Substitutions in a minibinder against 2-C-methyl-D-erythritol 2,4-cyclodiphosphate synthase

The target, from Kosmotoga sp.: MILDEELYRIGFGWDVHRIEKQKGNLYVGGIKVSDDYRAIAHSDGDALIHSLIDAMFGALSEGNIGIIFPSDEKNRGRRSTELLEEAIDVLKKSSFRVVNIDSTVIIKEVNLGDQINEMVILLSDTFGINKRKISIKPKSGNGIYERVLMAYSTLLLERRG

The starting binder, 63 residues long: GNEEAEMILMPLAEALQQLRQLEKAVEKSKDPKLRRSLLRAIREARERVERQMDEIREEAEEQ

Predicted complex (target, then binder):
């Protein structure tokens, strides 16, 4: 019997990369936000998308999250938006949908203000939820974080079916 | 190292505080089904974050 407490789950996820000043592509939320910095990562370094994937699988798993998305060389070089679509497919097969997203991105070196709306639009399309259910809050880190791209995300899941 | 661990632990501690504040707000809900379901979800999320923080601390001490 499914009890009322099985209707909702909350996921929390995070990711962090060092960044370096070097001509390249820096991605946040699926959007190129700089060509003057790059993330030091095996992937495209999109810490926001990685934090969302981490949050979804944390909410689905009561144990070892590392079993769901093992870090191996076969996933090296894939765009994070592709991995996000796969994670959403896993979520749908578990009879859950995302209700809303609240994310924070910390980076001192790049002003994200102009690209936040583009990130929200892309994520709205990818998750299939209304833009008003997605909040992305950029922060400079108040002088504490330098040469770091960090993100953390909280999301609410609702069971359907 | 310890400096990298502190950088990661600080936002996680902030997330825990936000989850505790959400828990207090949900306890005031007049809908008992919603209250029970969300309180369980919040507490499970806090426990997962707390385990992640403990793992980060242990890993930093082993370095």
């Amino acid at each position: 019997m499914i009890l009322d407490e099985e209707l909702y789950r909350i996921g929390f996820g995070w990711d962090v990369h060092r960044i370096e000043k070097q001509k390249g592509n820096l991605y946040v939320g699926g959007i190129k936000v700089s060509d003057d910095y790059r993330a030091i990562a095996h992937s495209d370094g999109d810490a926001l998308i990685h934090s969302l994937i981490d949050a979804m699988f944390g909410a689905l798993s009561e144990g070892n999250i590392g079993i769901i998305f093992p870090s191996d060389e076969k996933n090296r070089g894939r765009r994070s938006t592709e991995l996000l679509e796969e994670a959403i497919d896993v979520l749908k097969k578990s009879s859950f949908r995302v209700v809303n997203i609240d994310s924070t991105v910390i980076i001192k070196e790049v002003n994200l203000g102009d690209q936040i709306n583009e990130m929200v639009i892309l994520l709205s399309d990818t998750f299939g939820i209304n833009k008003r259910k997605i909040s992305i809050k950029p922060k400079s880190g108040n002088g504490i974080y330098e040469r770091v791209l960090m993100a953390y995300s909280t999301l609410l899941l609702e069971r359907r079916g | 190292g310890n400096e990298e661990a502190e950088m990661i632990l600080m936002p996680l501690a902030e997330a825990l505080q936000q989850l505790r504040q959400l828990e207090k707000a949900v306890e005031k809900s007049k809908d008992p089904k919603l209250r029970r379901s969300l309180l369980r979800a919040i507490r499970e999320a806090r426990e997962r974050v707390e385990r992640q923080m403990d793992e980060i601390r242990e890993e930093a001490e082993e370095q």

The site is largely a face of β-strands, displaying target Y8, I10, F12, W14, M150 and Y152, bordered by Y145 and an acidic loop at D4 to E6. The binder lays two helices across it. All structures and binding effects described here are predicted by computation, not measured in the laboratory. Each variant is built on and compared with the reference, the best design so far.

Variant 1 combines M10E, K33R and A41V. Binder M10 touches target Y145, K33 touches target D4, and A41 rests against target Y8, R9 and I10. The variant should bind far less tightly than the reference and is dropped. No reliable bound arrangement emerges, so the contacts cannot assign blame.

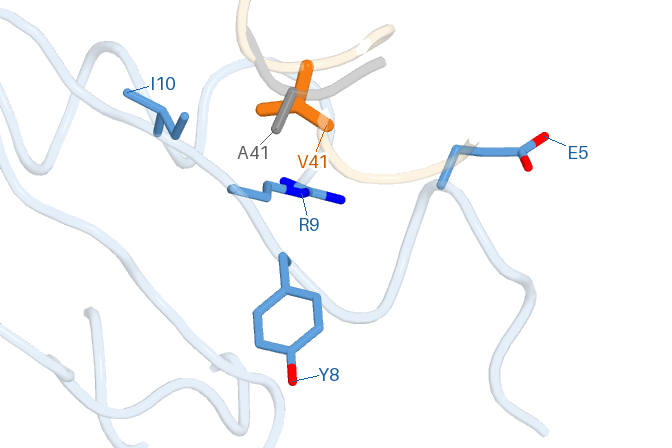
A41V beside target Y8, R9 and I10, with the old side chain gray, the new one orange and target residues blue. In every panel, a dashed line is a polar contact in that particular model; some don't hold up in repeat predictions, and the text doesn't count them.

Variant 2 combines M7I, L22M and L34K. Binder M7 meets target Y145 and V148, L22 has no steady partner, and L34 lies against target Y8. Together they raise predicted affinity, and the variant becomes the reference. I7 keeps its contact and backbone hydrogen bond with target Y145, M22 grazes target I10, and K34 still meets target Y8. No single substitution can be credited.

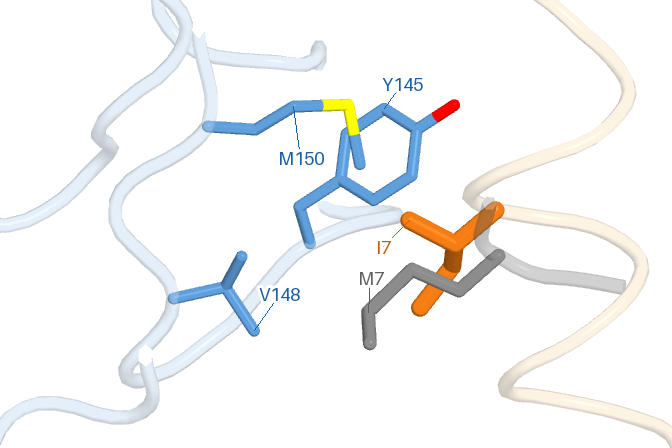
M7I near target Y145, V148 and M150.

Variant 3 is R48E. The binder's arginine hydrogen-bonds to the backbone of target I10 and touches target G58. The substitution leaves predicted binding about as it is and is not kept. Glutamate finds no steady partner, while binder P11 and L12 gain contacts. Either these compensate or the arginine contributes little.

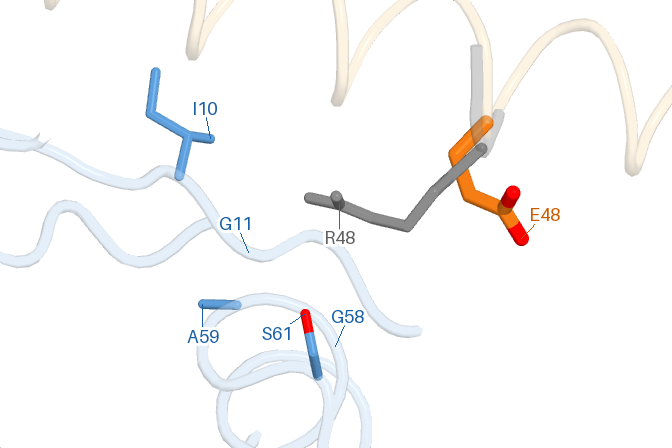
R48E near target I10, G58 and A59.

Variant 4 is K33R alone, replacing a lysine that now touches target L7. The calculation shows essentially no change in affinity, and the reference stands. Arginine forms a salt bridge with target D4, but such pairs often gain little at an exposed edge, where water competes.

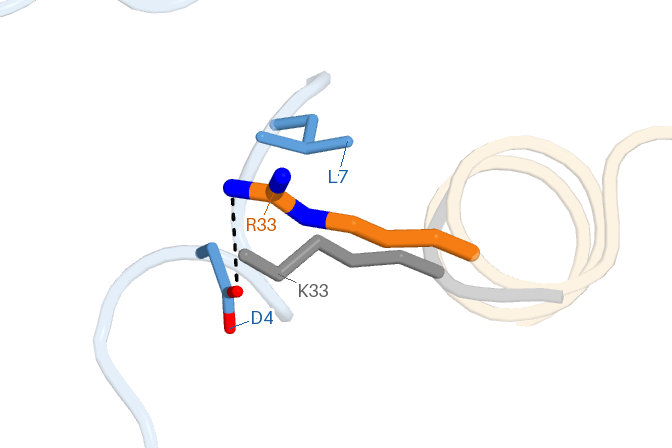
K33R with target D4 and L7.

Variant 5 is A15G, removing a methyl group that lies against target F12. It should bind far more tightly and becomes the reference. Glycine only brushes that ring, but binder M10 gains target M150, and binder P11 and L12 gain target W14. Although glycine usually destabilizes helices, here it may let the first helix settle closer.

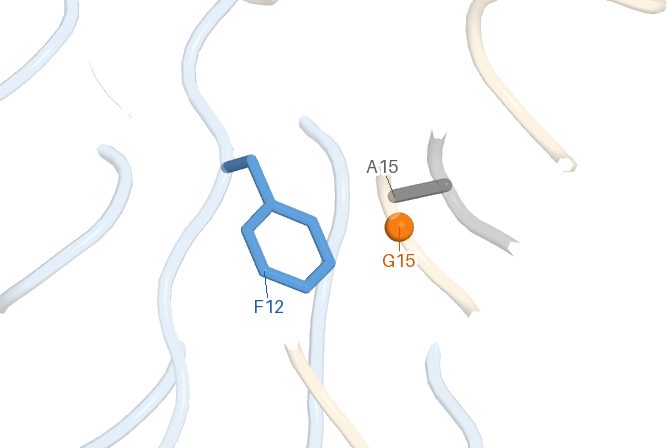
A15G beside target F12.

Variant 6 combines I7L, L19F and I42R. Binder I7 touches target Y145, L19 grazes target I10, and I42 rests on that same isoleucine. The set sharply lowers predicted affinity and is discarded. L7 and F19 of the binder add contacts, but R42 nearly loses target I10. A charge at this hydrophobic spot is a plausible cause, though not isolated here.

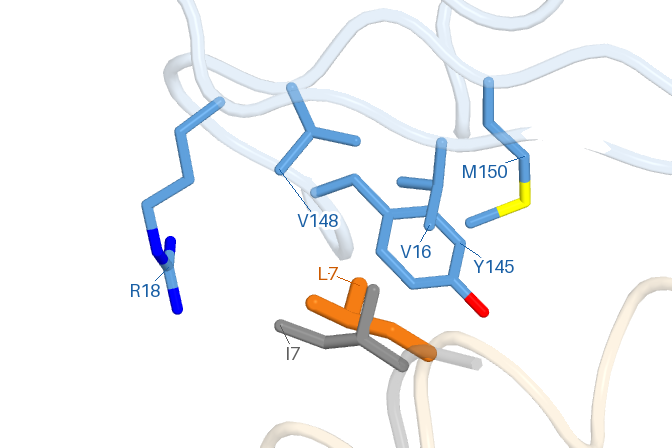
I7L near target V16, Y145 and M150.

Variant 7 combines E4D, E14A and A41K. Binder E4 skims target R18, E14 touches target Y152, and A41 sits against target residues 8 to 10. Their predicted effect is to weaken binding, so none is kept. Binder D4 pairs with target R18, and A14 retains target Y152. K41, however, trades its strand contacts for target E5 and lies near the like charge of target R9, which may contribute to the loss.

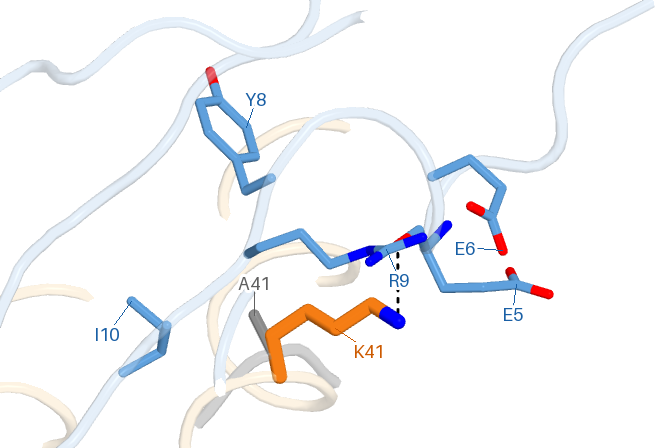
A41K among target E5, Y8, R9 and I10.

Variant 8 is K33Y, where the reference lysine contacts target D4. The prediction is no appreciable change in affinity, and lysine stays. Tyrosine lies against target E5 and L7, while binder R40 loses its salt bridge to target E5. This edge seems to accept quite different side chains.

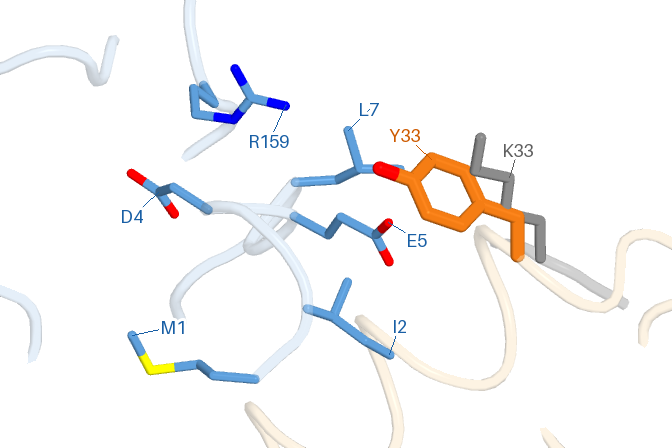
K33Y near target D4, E5 and L7.

Variant 9 combines I8N, A41L and V49I. Binder I8 touches target W14, A41 target residues 8 to 10, and V49 target F12. It should bind much less tightly and is dropped. The new residues keep most of those partners, but binder K34, R36 and S37 lose contacts. Leucine may wedge the second helix away, although the polar N8 could also cost.

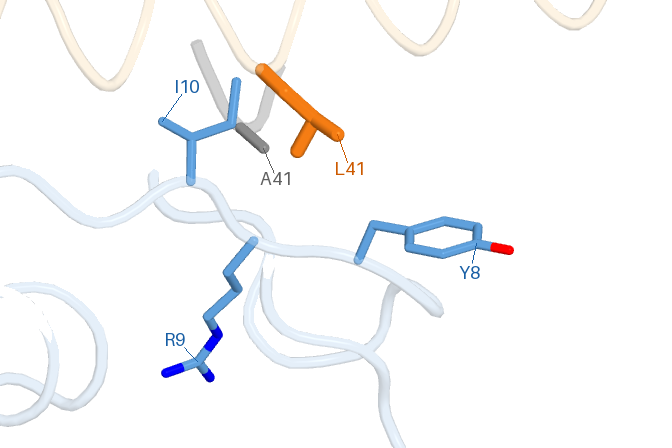
A41L against target Y8, R9 and I10.

Variant 10 is R36N, replacing the binder's salt-bridge partner for target D4. Predicted affinity stays about level, and the reference is unchanged. Asparagine makes no lasting contact, so the bridge appears dispensable.

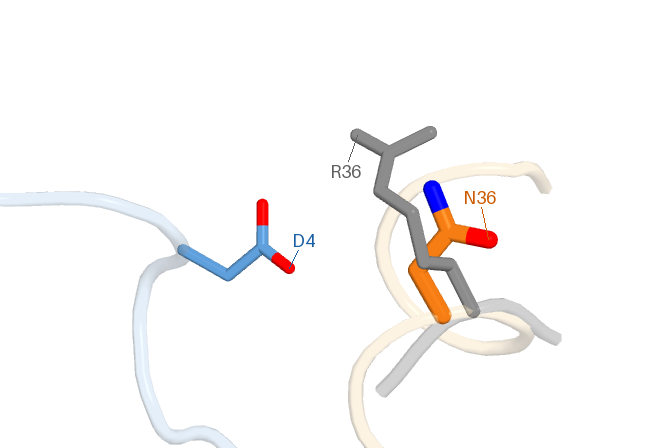
R36N near target D4.

Variant 11 is A45L, enlarging a binder residue that rests on target I10. It greatly weakens modelled binding and is not kept. Leucine reaches target G11 and F12 as well, but binder A41 loses target R9. The extra bulk probably props the helix off the strand; touching more residues need not mean fitting better.

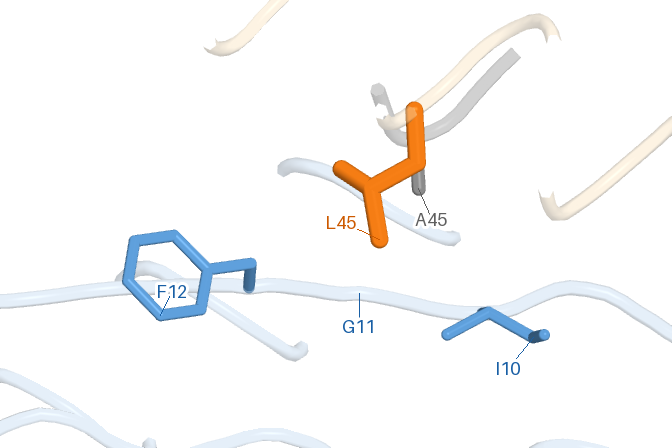
A45L against target I10, G11 and F12.

Variant 12 is A41N alone, at the alanine facing target Y8, R9 and I10. The computed result is a large loss in affinity, so alanine stays. Asparagine hydrogen-bonds to target E6 and the backbone of target Y8, yet binder M10, L12 and Q18 lose contacts. Valine, lysine and leucine here also appeared in losing variants, suggesting that the space is too tight for larger side chains.

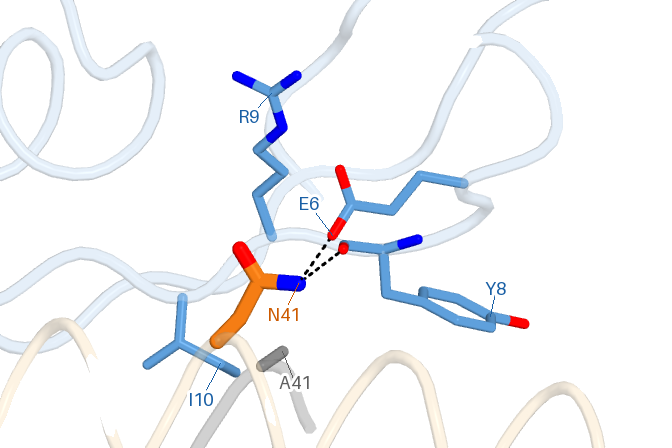
A41N among target E6, Y8, R9 and I10.

Variant 13 combines L12F, L38Y and R40K. Binder L12 touches target F12 and W14, L38 touches target Y8, and R40 pairs with target E5. It is expected to bind far less tightly and is set aside. The new phenylalanine keeps both partners, binder Y38 adds target L156, and K40 gives up the salt bridge. Binder M10 and P11 lose target M150 and W14, respectively, hinting at a shifted first helix.

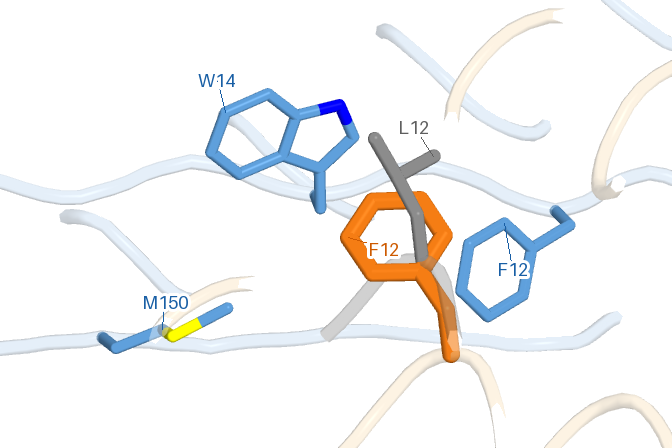
L12F with target F12, W14 and M150.

Variant 14 is L12F alone, at the leucine contacting target F12 and W14. It steeply lowers predicted affinity, and leucine stays. The same M10 and P11 contacts vanish, as does that of binder E14 with target Y152. The larger, rigid ring probably displaces the helix, and could by itself account for variant 13.

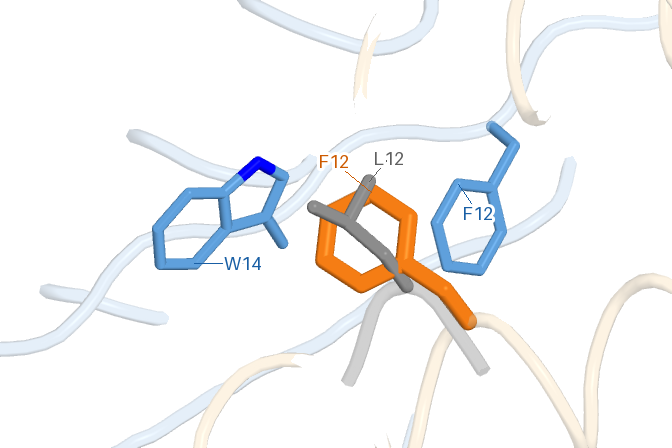
L12F against target F12 and W14.

Variant 15 is I42K, replacing a hydrophobic partner of target I10. Predicted binding weakens greatly, and the substitution is dropped. Lysine still reaches target I10, but binder M10, P11 and R36 lose contacts. As with arginine in variant 6, a flexible, charged side chain seems a poor cover for this nonpolar surface.

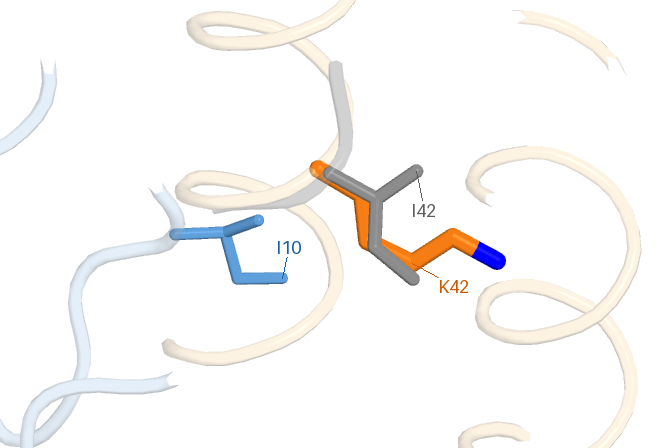
I42K beside target I10.

Variant 16 combines I7V, S37I and R48W. Binder I7 touches target Y145, S37 hydrogen-bonds to the backbone of target D4, and R48 to that of target I10 and G58. The calculation gives a large loss in affinity, and the reference stands. The binder has no dependable placement, leaving the cause unresolved.

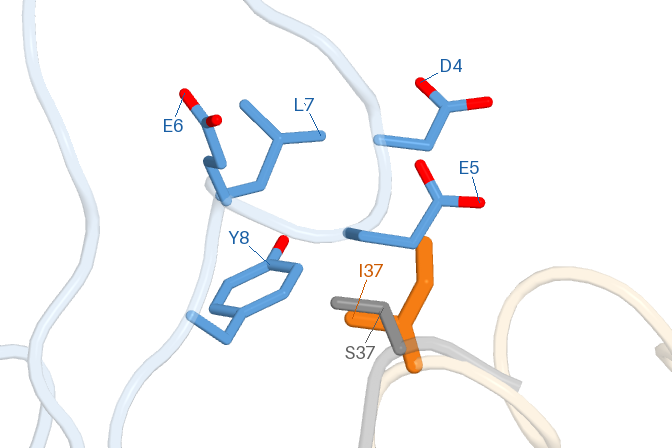
S37I near target residues D4 to Y8.

Variant 17 combines M10K, L19F and K33I. Binder M10 touches target Y145 and M150, L19 grazes target I10, and K33 meets target D4. It should bind about as well as the reference and is not adopted. K10 keeps both partners, presumably through its aliphatic stem, F19 meets target F12, and I33 skims target L7. L19F is thus tolerated in this company, making it a less likely culprit in variant 6.

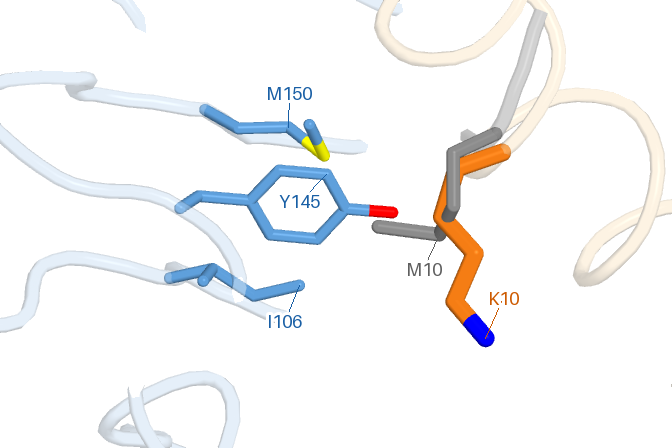
M10K near target I106, Y145 and M150.

Variant 18 is P11I. The binder's proline contacts target W14, M150 and Y152. The substitution raises predicted affinity and becomes the reference. Isoleucine keeps all three partners and adds target F12, although some neighboring contacts are lost. It probably fills this hydrophobic hollow better, and it restores the backbone NH that proline denies a helix.

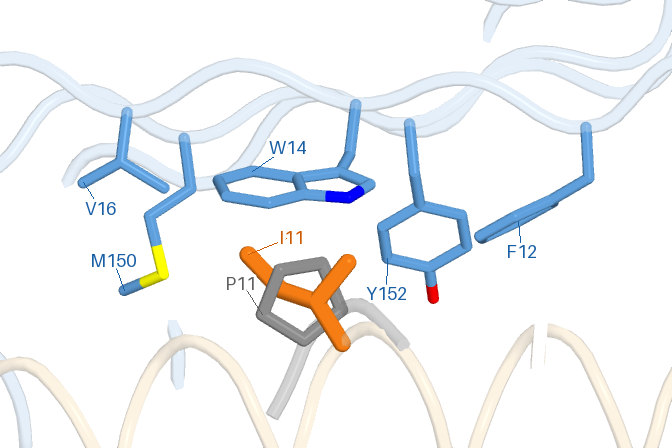
P11I among target F12, W14, M150 and Y152.

Variant 18 is the best design overall, carrying M7I, P11I, A15G, L22M and L34K. Its interface is modelled with confidence, and its predicted binding far exceeds that of the starting binder.

The final sequence: GNEEAEIILMILAEGLQQLRQMEKAVEKSKDPKKRRSLLRAIREARERVERQMDEIREEAEEQ

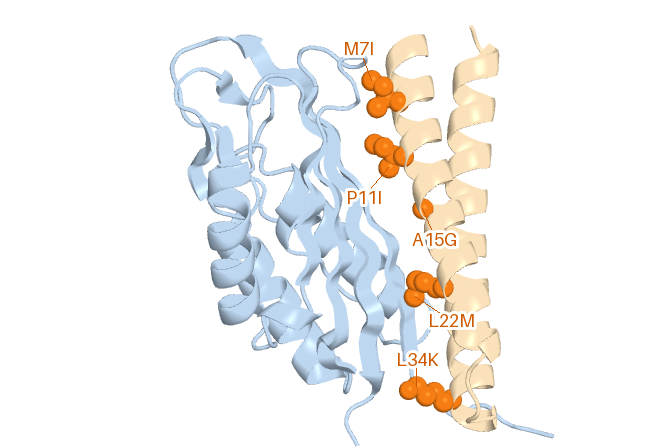
The final complex, with the target pale blue, the binder pale orange and side chains that differ from the start as orange spheres.

The predictions favor a close hydrophobic fit over target I10, F12, W14, M150 and Y152. On the binder's first helix, they prefer isoleucine to proline at 11, leucine to phenylalanine at 12, and glycine to alanine at 15. On the second, they favor small alanines at 41 and 45, with hydrophobic isoleucine at 42 covering target I10. Binder positions 33, 36 and 48 tolerate the single substitutions tried, and making or breaking a salt bridge to target D4 matters little. The changes to avoid are added bulk at 12, 41 or 45 and positive charge at 42, even when the new side chain makes additional contacts.